# Mutating a nanobody against a Nitrosomonas transcriptional regulator

The target is a winged helix-turn-helix transcriptional regulator from Nitrosomonas sp.

Target sequence: MPERTEKEIYQIIWLIRRLFRAFAQKSAENLETFGISVADRAVMEFLYPEKKLSVPEIAKQYHVSRQHVQATVNSLLNQELVLSLENPRHKRSPHIMLNENGRMLFESVLRKDEETIKVLFSHLEKNDVHITLKTLQSLLAKLN

Starting nanobody, numbered sequentially along the chain: EVQLVESGGGLVQAGGSLRLSCVASGIGANLLFMAWYRQPPGNERDWVATIGPGTIKYADSVKGRFTVSRDNAKNTLYLQMNSLEPEDTATYYCWDFVKDIWGQGTLVTVSS

Predicted structure:
């Protein structure tokens, strides 16, 4: 029992790594048809639905470099999906927010995600999904 | 209430060109977020191109041969297809991916 349980724990950890990669690939494929990158989606998510954030604030929350966030914001500006607003406290760090097009596009992305998730989980029993969620939440809490 | 109608499909020889149209009509019709898809016989729909407010993107298989454009005054989306190959044979659909509205499709057959 303990030895078999340890083998199953190792398999769980390995499966989490593989699932992360598979989900990331599926998300990137879905996003291509919407005309945005994974990075674009991530920044849009911090701004959704009506948040106003500066590049430094996004970088802090996202845990990536300010340079990376600035490049992504420039891409979103060129795509006409975000607005740059004056920041009264810091004129050189404008606030970024989704415009109406950006909100509509991101909501479409969320609907596609929901459809993909429904298909992916359609053959799983609800109790198994519930237990899996509780287990993953417990593991994550221990790692914080 | 928005409707999309494709037209311009037909039979064309390999190496030829064809221009597809997608006309949007009805209350709230616009061309802000549009895509072209195609469905080869017996296969699933494949993405061809996307056009948004500030971007145009193409599938690798059609880059350099296909051009998407729109005429907002006529509420019409176009797909210009050049250097057609037999593998381009499919029913072509336009899609408003924000409103989730599809056209009925137009058949393109490329003969060798």
């Amino acid at each position: 029992m303990p030895e078999r349980t340890e083998k199953e724990i190792y398999q769980i950890i390995w499966l989490i790594r593989r699932l992360f990669r598979a989900f990331a690939q599926k998300s990137a494929e879905n996003l291509e048809t919407f005309g945005i990158s994974v990075a674009d989606r991530a920044v849009m998510e911090f701004l959704y639905p009506e948040k106003k954030l500066s590049v430094p604030e996004i970088a802090k929350q996202y845990h990536v470099s300010r340079q990376h966030v600035q490049a992504t914001v420039n891409s979103l500006l060129n795509q006409e999906l975000v607005l740059s607003l004056e920041n009264p406290r810091h004129k050189r760090s404008p606030h970024i927010m989704l415009n109406e097009n950006g909100r509509m596009l991101f909501e479409s992305v969320l609907r596609k995600d929901e459809e993909t998730i429904k298909v992916l989980f359609s053959h799983l029993e609800k109790n198994d999904v519930h237990i899996t969620l509780k287990t993953l939440q417990s593991l994550l809490a221990k790692l914080n | 209430e928005v409707q999309l109608v494709e037209s311009g499909g037909g039979l064309v020889q390999a190496g030829g060109s064809l221009r597809l149209s997608c006309v949007a009509s009805g209350i709230g019709a616009n061309l802000l977020f549009m895509a072209w898809y195609r469905q080869p016989p017996g296969n699933e729909r494949d993405w061809v191109a996307t056009i948004g407010p500030g971007t145009i993107k193409y599938a690798d298989s059609v880059k350099g041969r296909f051009t998407v454009s729109r005429d907002n005054a006529k509420n019409t989306l176009y797909l210009q297809m050049n250097s057609l190959e037999p593998e381009d044979t499919a029913t072509y659909y336009c899609w408003d991916f924000v409103k989730d509205i599809w056209g009925q499709g137009t058949l393109v057959t490329v003969s060798s």

Nothing here is measured in a lab: every structure and every outcome is a computed prediction.

## Round 1: Phe33Leu and Val98Ser

The binder's Phe33, in CDR1, rests against target Leu81, Asn101 and Leu105, while Val98, in CDR3, hydrogen-bonds through its backbone to target Arg111. With leucine and serine in their places, predicted affinity is down, and the starting design remains the current lead.

Ser98 keeps the backbone bond and touches target Met104. Leu33 reaches Met104 and Leu105 but leaves Leu81 and Asn101. A ring may span that patch better, though either mutation could be responsible.

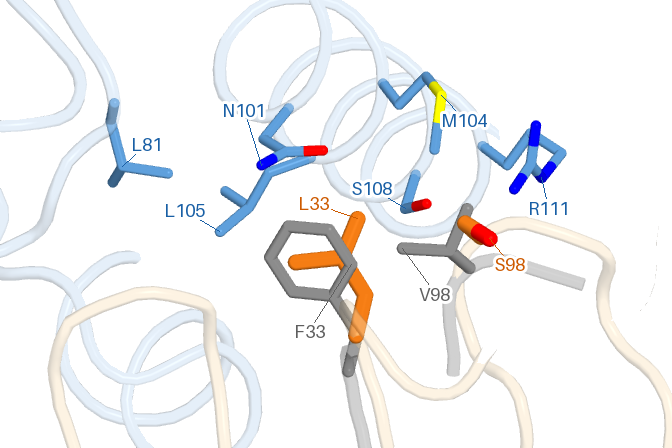
Phe33Leu and Val98Ser, with old side chains in gray, new ones in orange and target residues, including Leu81, Met104, Leu105 and Arg111, in blue. In every panel, a dashed line is a polar contact in that particular model; the description keeps to bonds found in a majority of the models.

## Round 2: Thr50Leu and Phe97Ile

Thr50, in CDR2, hydrogen-bonds to the backbone of target Thr33, and Phe97, in CDR3, lies against target Phe34 and Leu105. If you make Thr50Leu and Phe97Ile, predicted binding stays about the same. Neither is kept.

Leu50 trades the hydrogen bond for contact with target Gly35, and Ile97 holds only Phe34. The binder's Trp47 and Lys57 lose contacts while its Trp95 meets target Thr33, so gains and losses may roughly cancel.

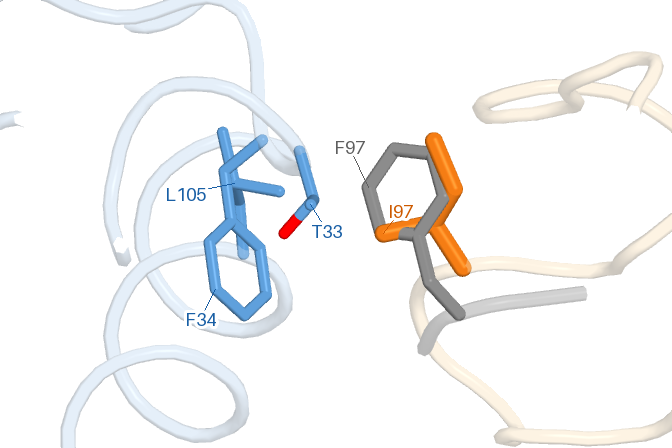
Phe97Ile beside target Thr33, Phe34 and Leu105.

## Round 3: Phe33Val

A small, branched valine replaces the binder's ring that spans target Leu81, Asn101 and Leu105. For the modelled complex, this is a strongly affinity-reducing change, and it is dropped.

The nanobody can no longer be placed reliably on the target, leaving no new contacts to interpret. Valine is probably too short to cover this patch.

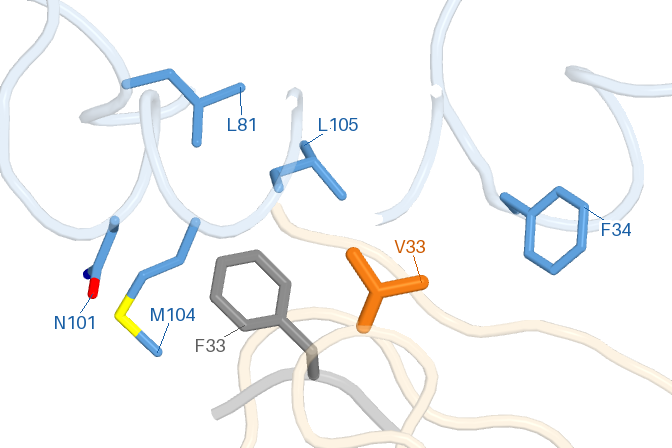
Phe33Val with target Leu81, Asn101 and Leu105.

## Round 4: Phe97Val

The same substitution now goes to the binder's Phe97, which touches target Phe34 and Leu105. Predicted affinity comes back essentially flat, so the current lead stands.

Val97 keeps Phe34, loses Leu105 and makes a backbone hydrogen bond to target Ser108, while neighboring contacts shuffle. A large ring seems dispensable at position 97.

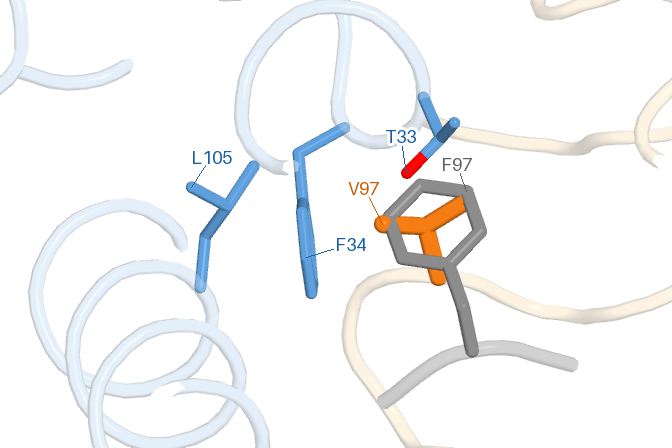
Phe97Val beside target Thr33, Phe34 and Leu105.

## Round 5: Phe33Leu and Pro53Tyr

Pro53, in CDR2, touches target Asn101, as does the binder's Phe33. If you swap the proline for tyrosine and the phenylalanine for leucine, predicted binding falls sharply. Both mutations are discarded.

The prediction settles on no dependable binding arrangement. Leucine at 33 still allowed one in round 1, which casts suspicion on Tyr53 without isolating it.

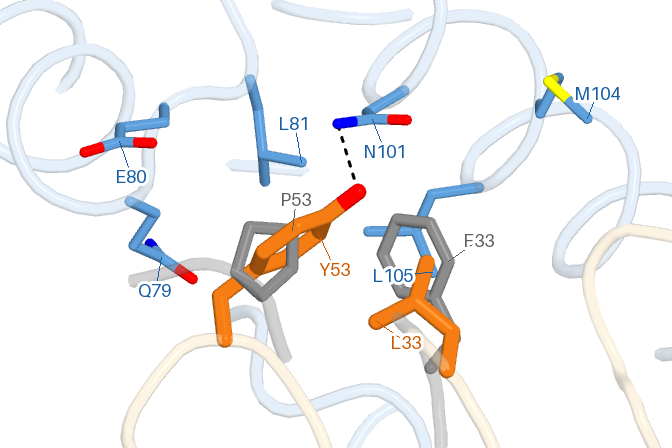
Phe33Leu and Pro53Tyr with target Gln79, Glu80, Leu81 and Asn101.

## Round 6: Leu32Glu and Thr55Phe

Leu32, in CDR1, only grazes target Asn101, and Thr55, in CDR2, brushes target Gly35 and Gln79. The variant with glutamate and phenylalanine at these positions is predicted to be strongly affinity-reducing and is set aside.

Again the binder's placement is uncertain. Such light original contacts do not explain so large a loss, though added charge or bulk at the rim could be to blame.

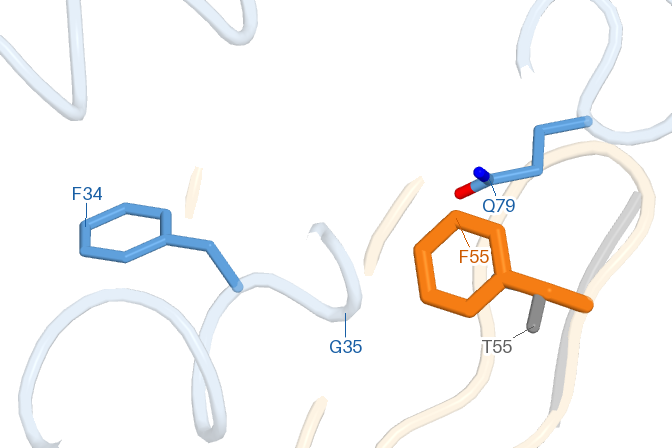
Thr55Phe, laid onto the earlier design's pose, near target Phe34, Gly35 and Gln79.

## Round 7: Phe33His

Histidine puts a smaller, polar ring where the binder's Phe33 meets target Leu81, Asn101 and Leu105. Predicted affinity is up, and this variant becomes the current lead.

His33 keeps Leu81 and Asn101 and adds a hydrogen bond to the backbone of target Gln79. Among other shifts, the binder's Pro53 reaches Gln79 and its Trp95 reaches target Phe34, while its Val98 loses the bond to Arg111. Histidine likely suits this spot because it combines a flat ring with nitrogens that can hydrogen-bond.

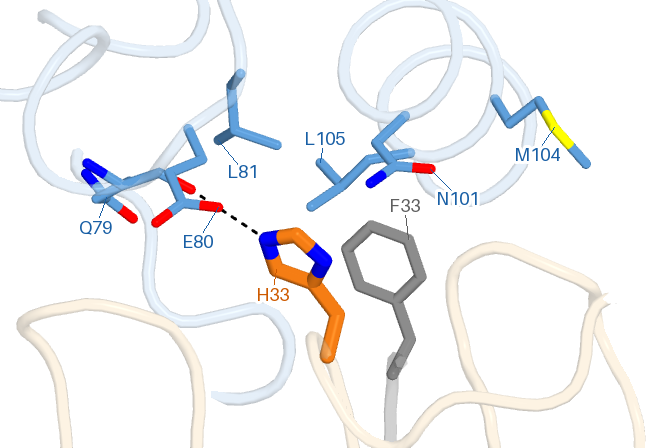
Phe33His with target Gln79, Leu81, Asn101 and Leu105.

## Round 8: Gly52Asn and Asp100Asn

Gly52, in CDR2, has no consistent contact with the target, while Asp100, in CDR3, forms a salt bridge with target Arg111. If you turn both into asparagine, predicted binding goes up. Both join His33 in the current lead.

Asn52 hydrogen-bonds to target Gln79 and the backbone of target Phe34, bridging separate stretches of the chain. Asn100 gives up the salt bridge and only skims Arg111. The new hydrogen bonds are a plausible source of the gain, but neither mutation is tested alone.

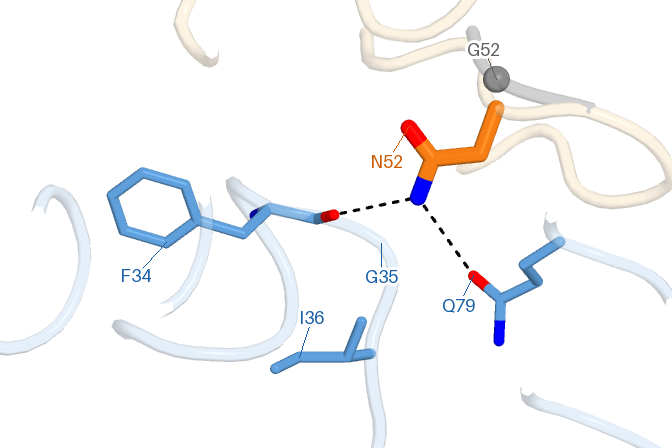
Gly52Asn with target Phe34, Gly35 and Gln79.

## Round 9: Ile56Thr and Phe97Gln

Ile56, in CDR2, makes no lasting target contact. The binder's Phe97 touches target Phe34 and Leu105, and its backbone now bonds to Ser108. With threonine at 56 and glutamine at 97, computed affinity is up, and the pair is carried into the current lead.

Thr56 also stays off the target, and Gln97 preserves the ring's contacts. The binder's His33 gains target Leu105, and its Trp95 gains Ser108. A slimmer side chain at 97 may let its neighbors settle closer, although an indirect effect of Thr56 is also possible.

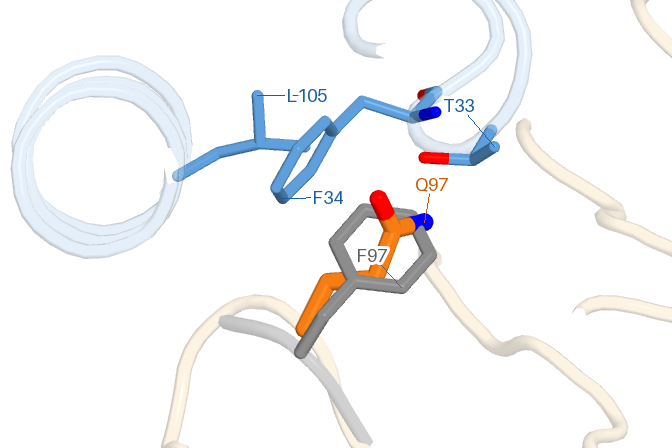
Phe97Gln beside target Thr33, Phe34 and Leu105.

## Round 10: His33Phe and Asn52Arg

The binder's His33 and Asn52 both hydrogen-bond to target Gln79, and Asn52 also bonds to the backbone of Phe34. In the modelled complex, restoring phenylalanine at 33 and adding arginine at 52 is a heavily affinity-reducing change. The current lead is unchanged.

Phe33 loses the Gln79 backbone bond and the Leu105 contact, and the binder's Gln97 also leaves Leu105. Arg52 keeps asparagine's partners and adds target Gly35. Losing histidine probably hurts, given round 7, but arginine's bulk may contribute.

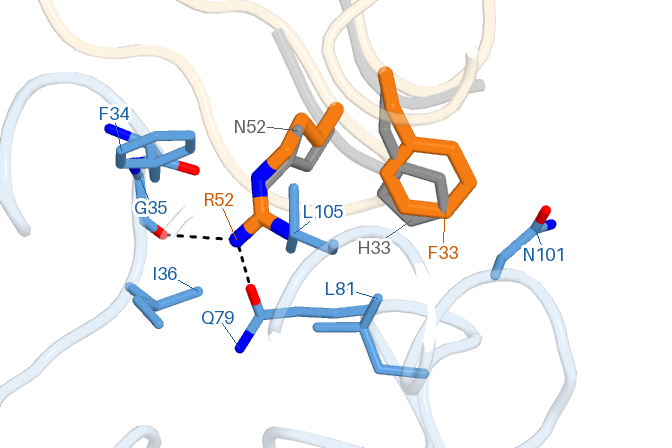
His33Phe and Asn52Arg with target Phe34, Gly35, Gln79 and Leu81.

## Round 11: Pro53Ile and Val98Lys

The binder's Pro53 sits against target Gln79 and Glu80, and its Val98 against target Asn101 and Met104. If you make Pro53Ile and Val98Lys, expected binding drops steeply, so neither is retained.

Both new residues keep the old partners, but the binder's His33 loses its Gln79 bond and Asn101 contact, and its Trp95 leaves Ser108. One or both larger side chains may nudge the surrounding interface out of position.

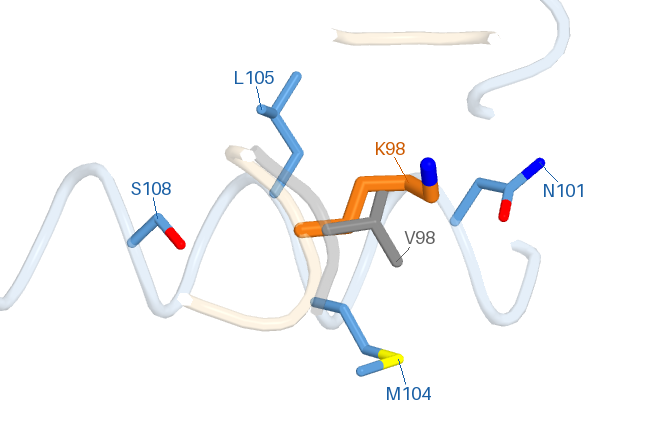
Val98Lys with target Asn101, Met104, Leu105 and Ser108.

## Round 12: Asn52Leu and Pro53Arg

In CDR2, Asn52 bridges target Phe34 and Gln79, next to Pro53's contact with Gln79 and Glu80. With leucine at 52 and arginine at 53, predicted affinity is far down, and the current lead holds.

Arg53 gains a salt bridge with Glu80 and a hydrogen bond to the backbone of target Asn78. Leu52 touches Gln79, but its side chain cannot hydrogen-bond. The new interactions apparently fail to make up for losing the asparagine, the proline or both.

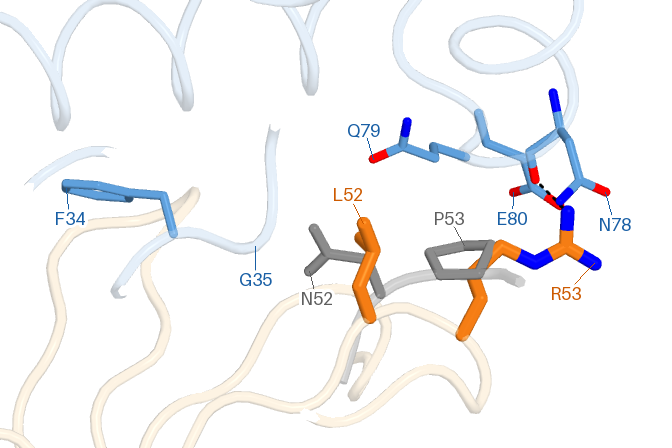
Asn52Leu and Pro53Arg with target Phe34, Asn78, Gln79 and Glu80.

## Round 13: Pro53Tyr

This time the binder's Pro53, beside target Gln79 and Glu80, changes alone. For the complex, Pro53Tyr is predicted to be a strongly affinity-reducing mutation, and proline stays.

Tyr53 touches the same residues, and new hydrogen bonds appear elsewhere. However, the binder's His33 loses target Asn101 and its Gln97 loses Leu105. That His33 contact also vanishes in rounds 11 and 12, suggesting that compact, rigid proline helps seat the neighboring loop.

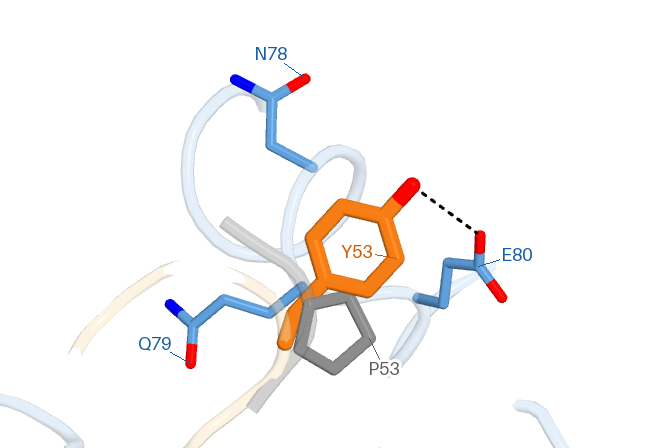
Pro53Tyr with target Asn78, Gln79 and Glu80.

## Round 14: Gln97Tyr

The binder's Gln97 lies along target Phe34 and Leu105, with its backbone bonded to Ser108. If you put tyrosine there, predicted binding goes down a long way, and the mutation is rejected.

Tyr97 keeps those contacts and adds a hydrogen bond to the Phe34 backbone. Yet the binder's His33, Thr50 and Trp95 lose touch with target Leu105, Phe34 and Ser108, respectively. The bulky ring may prop the surfaces apart.

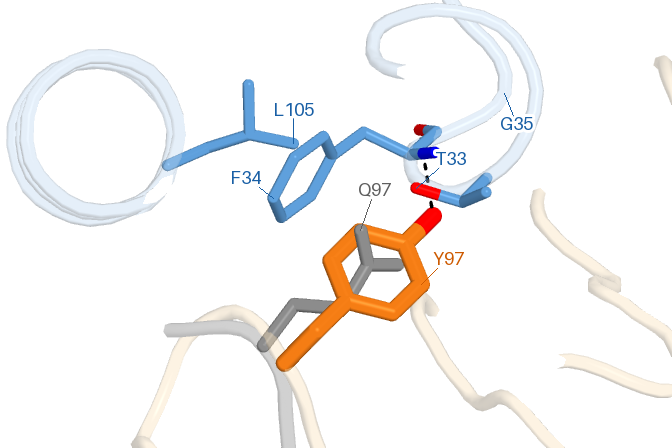
Gln97Tyr beside target Thr33, Phe34, Gly35 and Leu105.

## Round 15: Gln97Asp

A shorter, negatively charged aspartate replaces the same glutamine next to target Phe34 and Leu105. In the modelled complex this is an affinity-reducing change, though milder than tyrosine, and Gln97 remains.

Asp97 keeps Phe34 and the Ser108 bond but misses Leu105, while the binder's Trp95 and Asn100 lose target Ser108 and Arg111. Valine lost Leu105 at no clear cost in the starting design, so charge beside a hydrophobic patch may matter more than length.

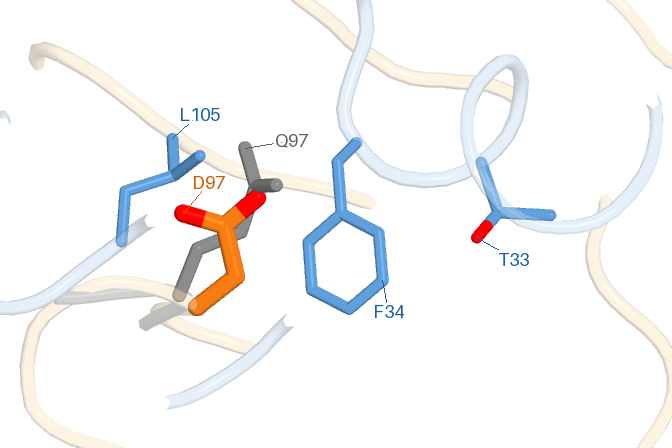
Gln97Asp beside target Thr33, Phe34 and Leu105.

## The final design: Phe33His, Gly52Asn, Ile56Thr, Phe97Gln and Asp100Asn

The best design overall comes from round 9. It has a confidently modelled interface and is predicted to bind far better than the starting nanobody.

Final sequence: EVQLVESGGGLVQAGGSLRLSCVASGIGANLLHMAWYRQPPGNERDWVATINPGTTKYADSVKGRFTVSRDNAKNTLYLQMNSLEPEDTATYYCWDQVKNIWGQGTLVTVSS

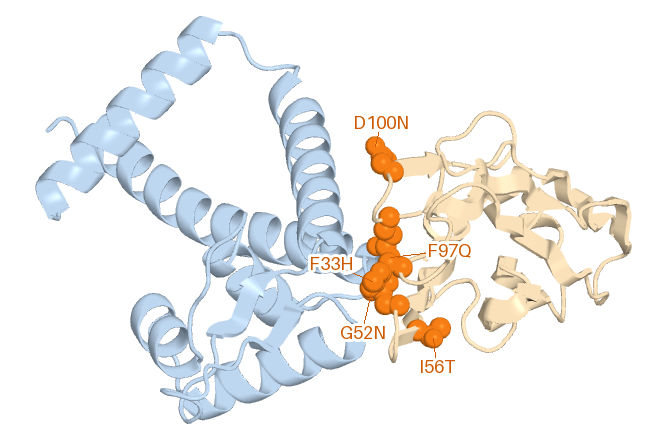
The final complex, with the target in pale blue, the binder in pale orange and side chains that differ from the start as orange spheres.

## What this target wants from a binder

The predictions favor a ring that can hydrogen-bond at binder position 33, where histidine covers target Leu81, Asn101 and Leu105 and bonds to the Gln79 backbone. In CDR2, they favor asparagine at 52, linking target Phe34 and Gln79, followed by proline at 53. At 97, they lean toward an uncharged side chain of moderate size, such as glutamine, against target Phe34 and Leu105. Of the gains, only that of His33 is isolated, since Asn52 arrives with Asn100 and Gln97 with Thr56.

Around these positions, the binder's framework Trp47, along with Thr50 and Trp95, covers the target stretch from Glu32 to Phe34. Its Val98 meets target Asn101 and Met104.

The predictions disfavor small aliphatic residues at 33, replacing Pro53, and tyrosine or aspartate in place of Gln97, as well as Leu32Glu combined with Thr55Phe. They also argue against judging a mutation by its own new bonds: several variants gain a hydrogen bond or salt bridge, lose contacts elsewhere, and end up with much weaker predicted binding.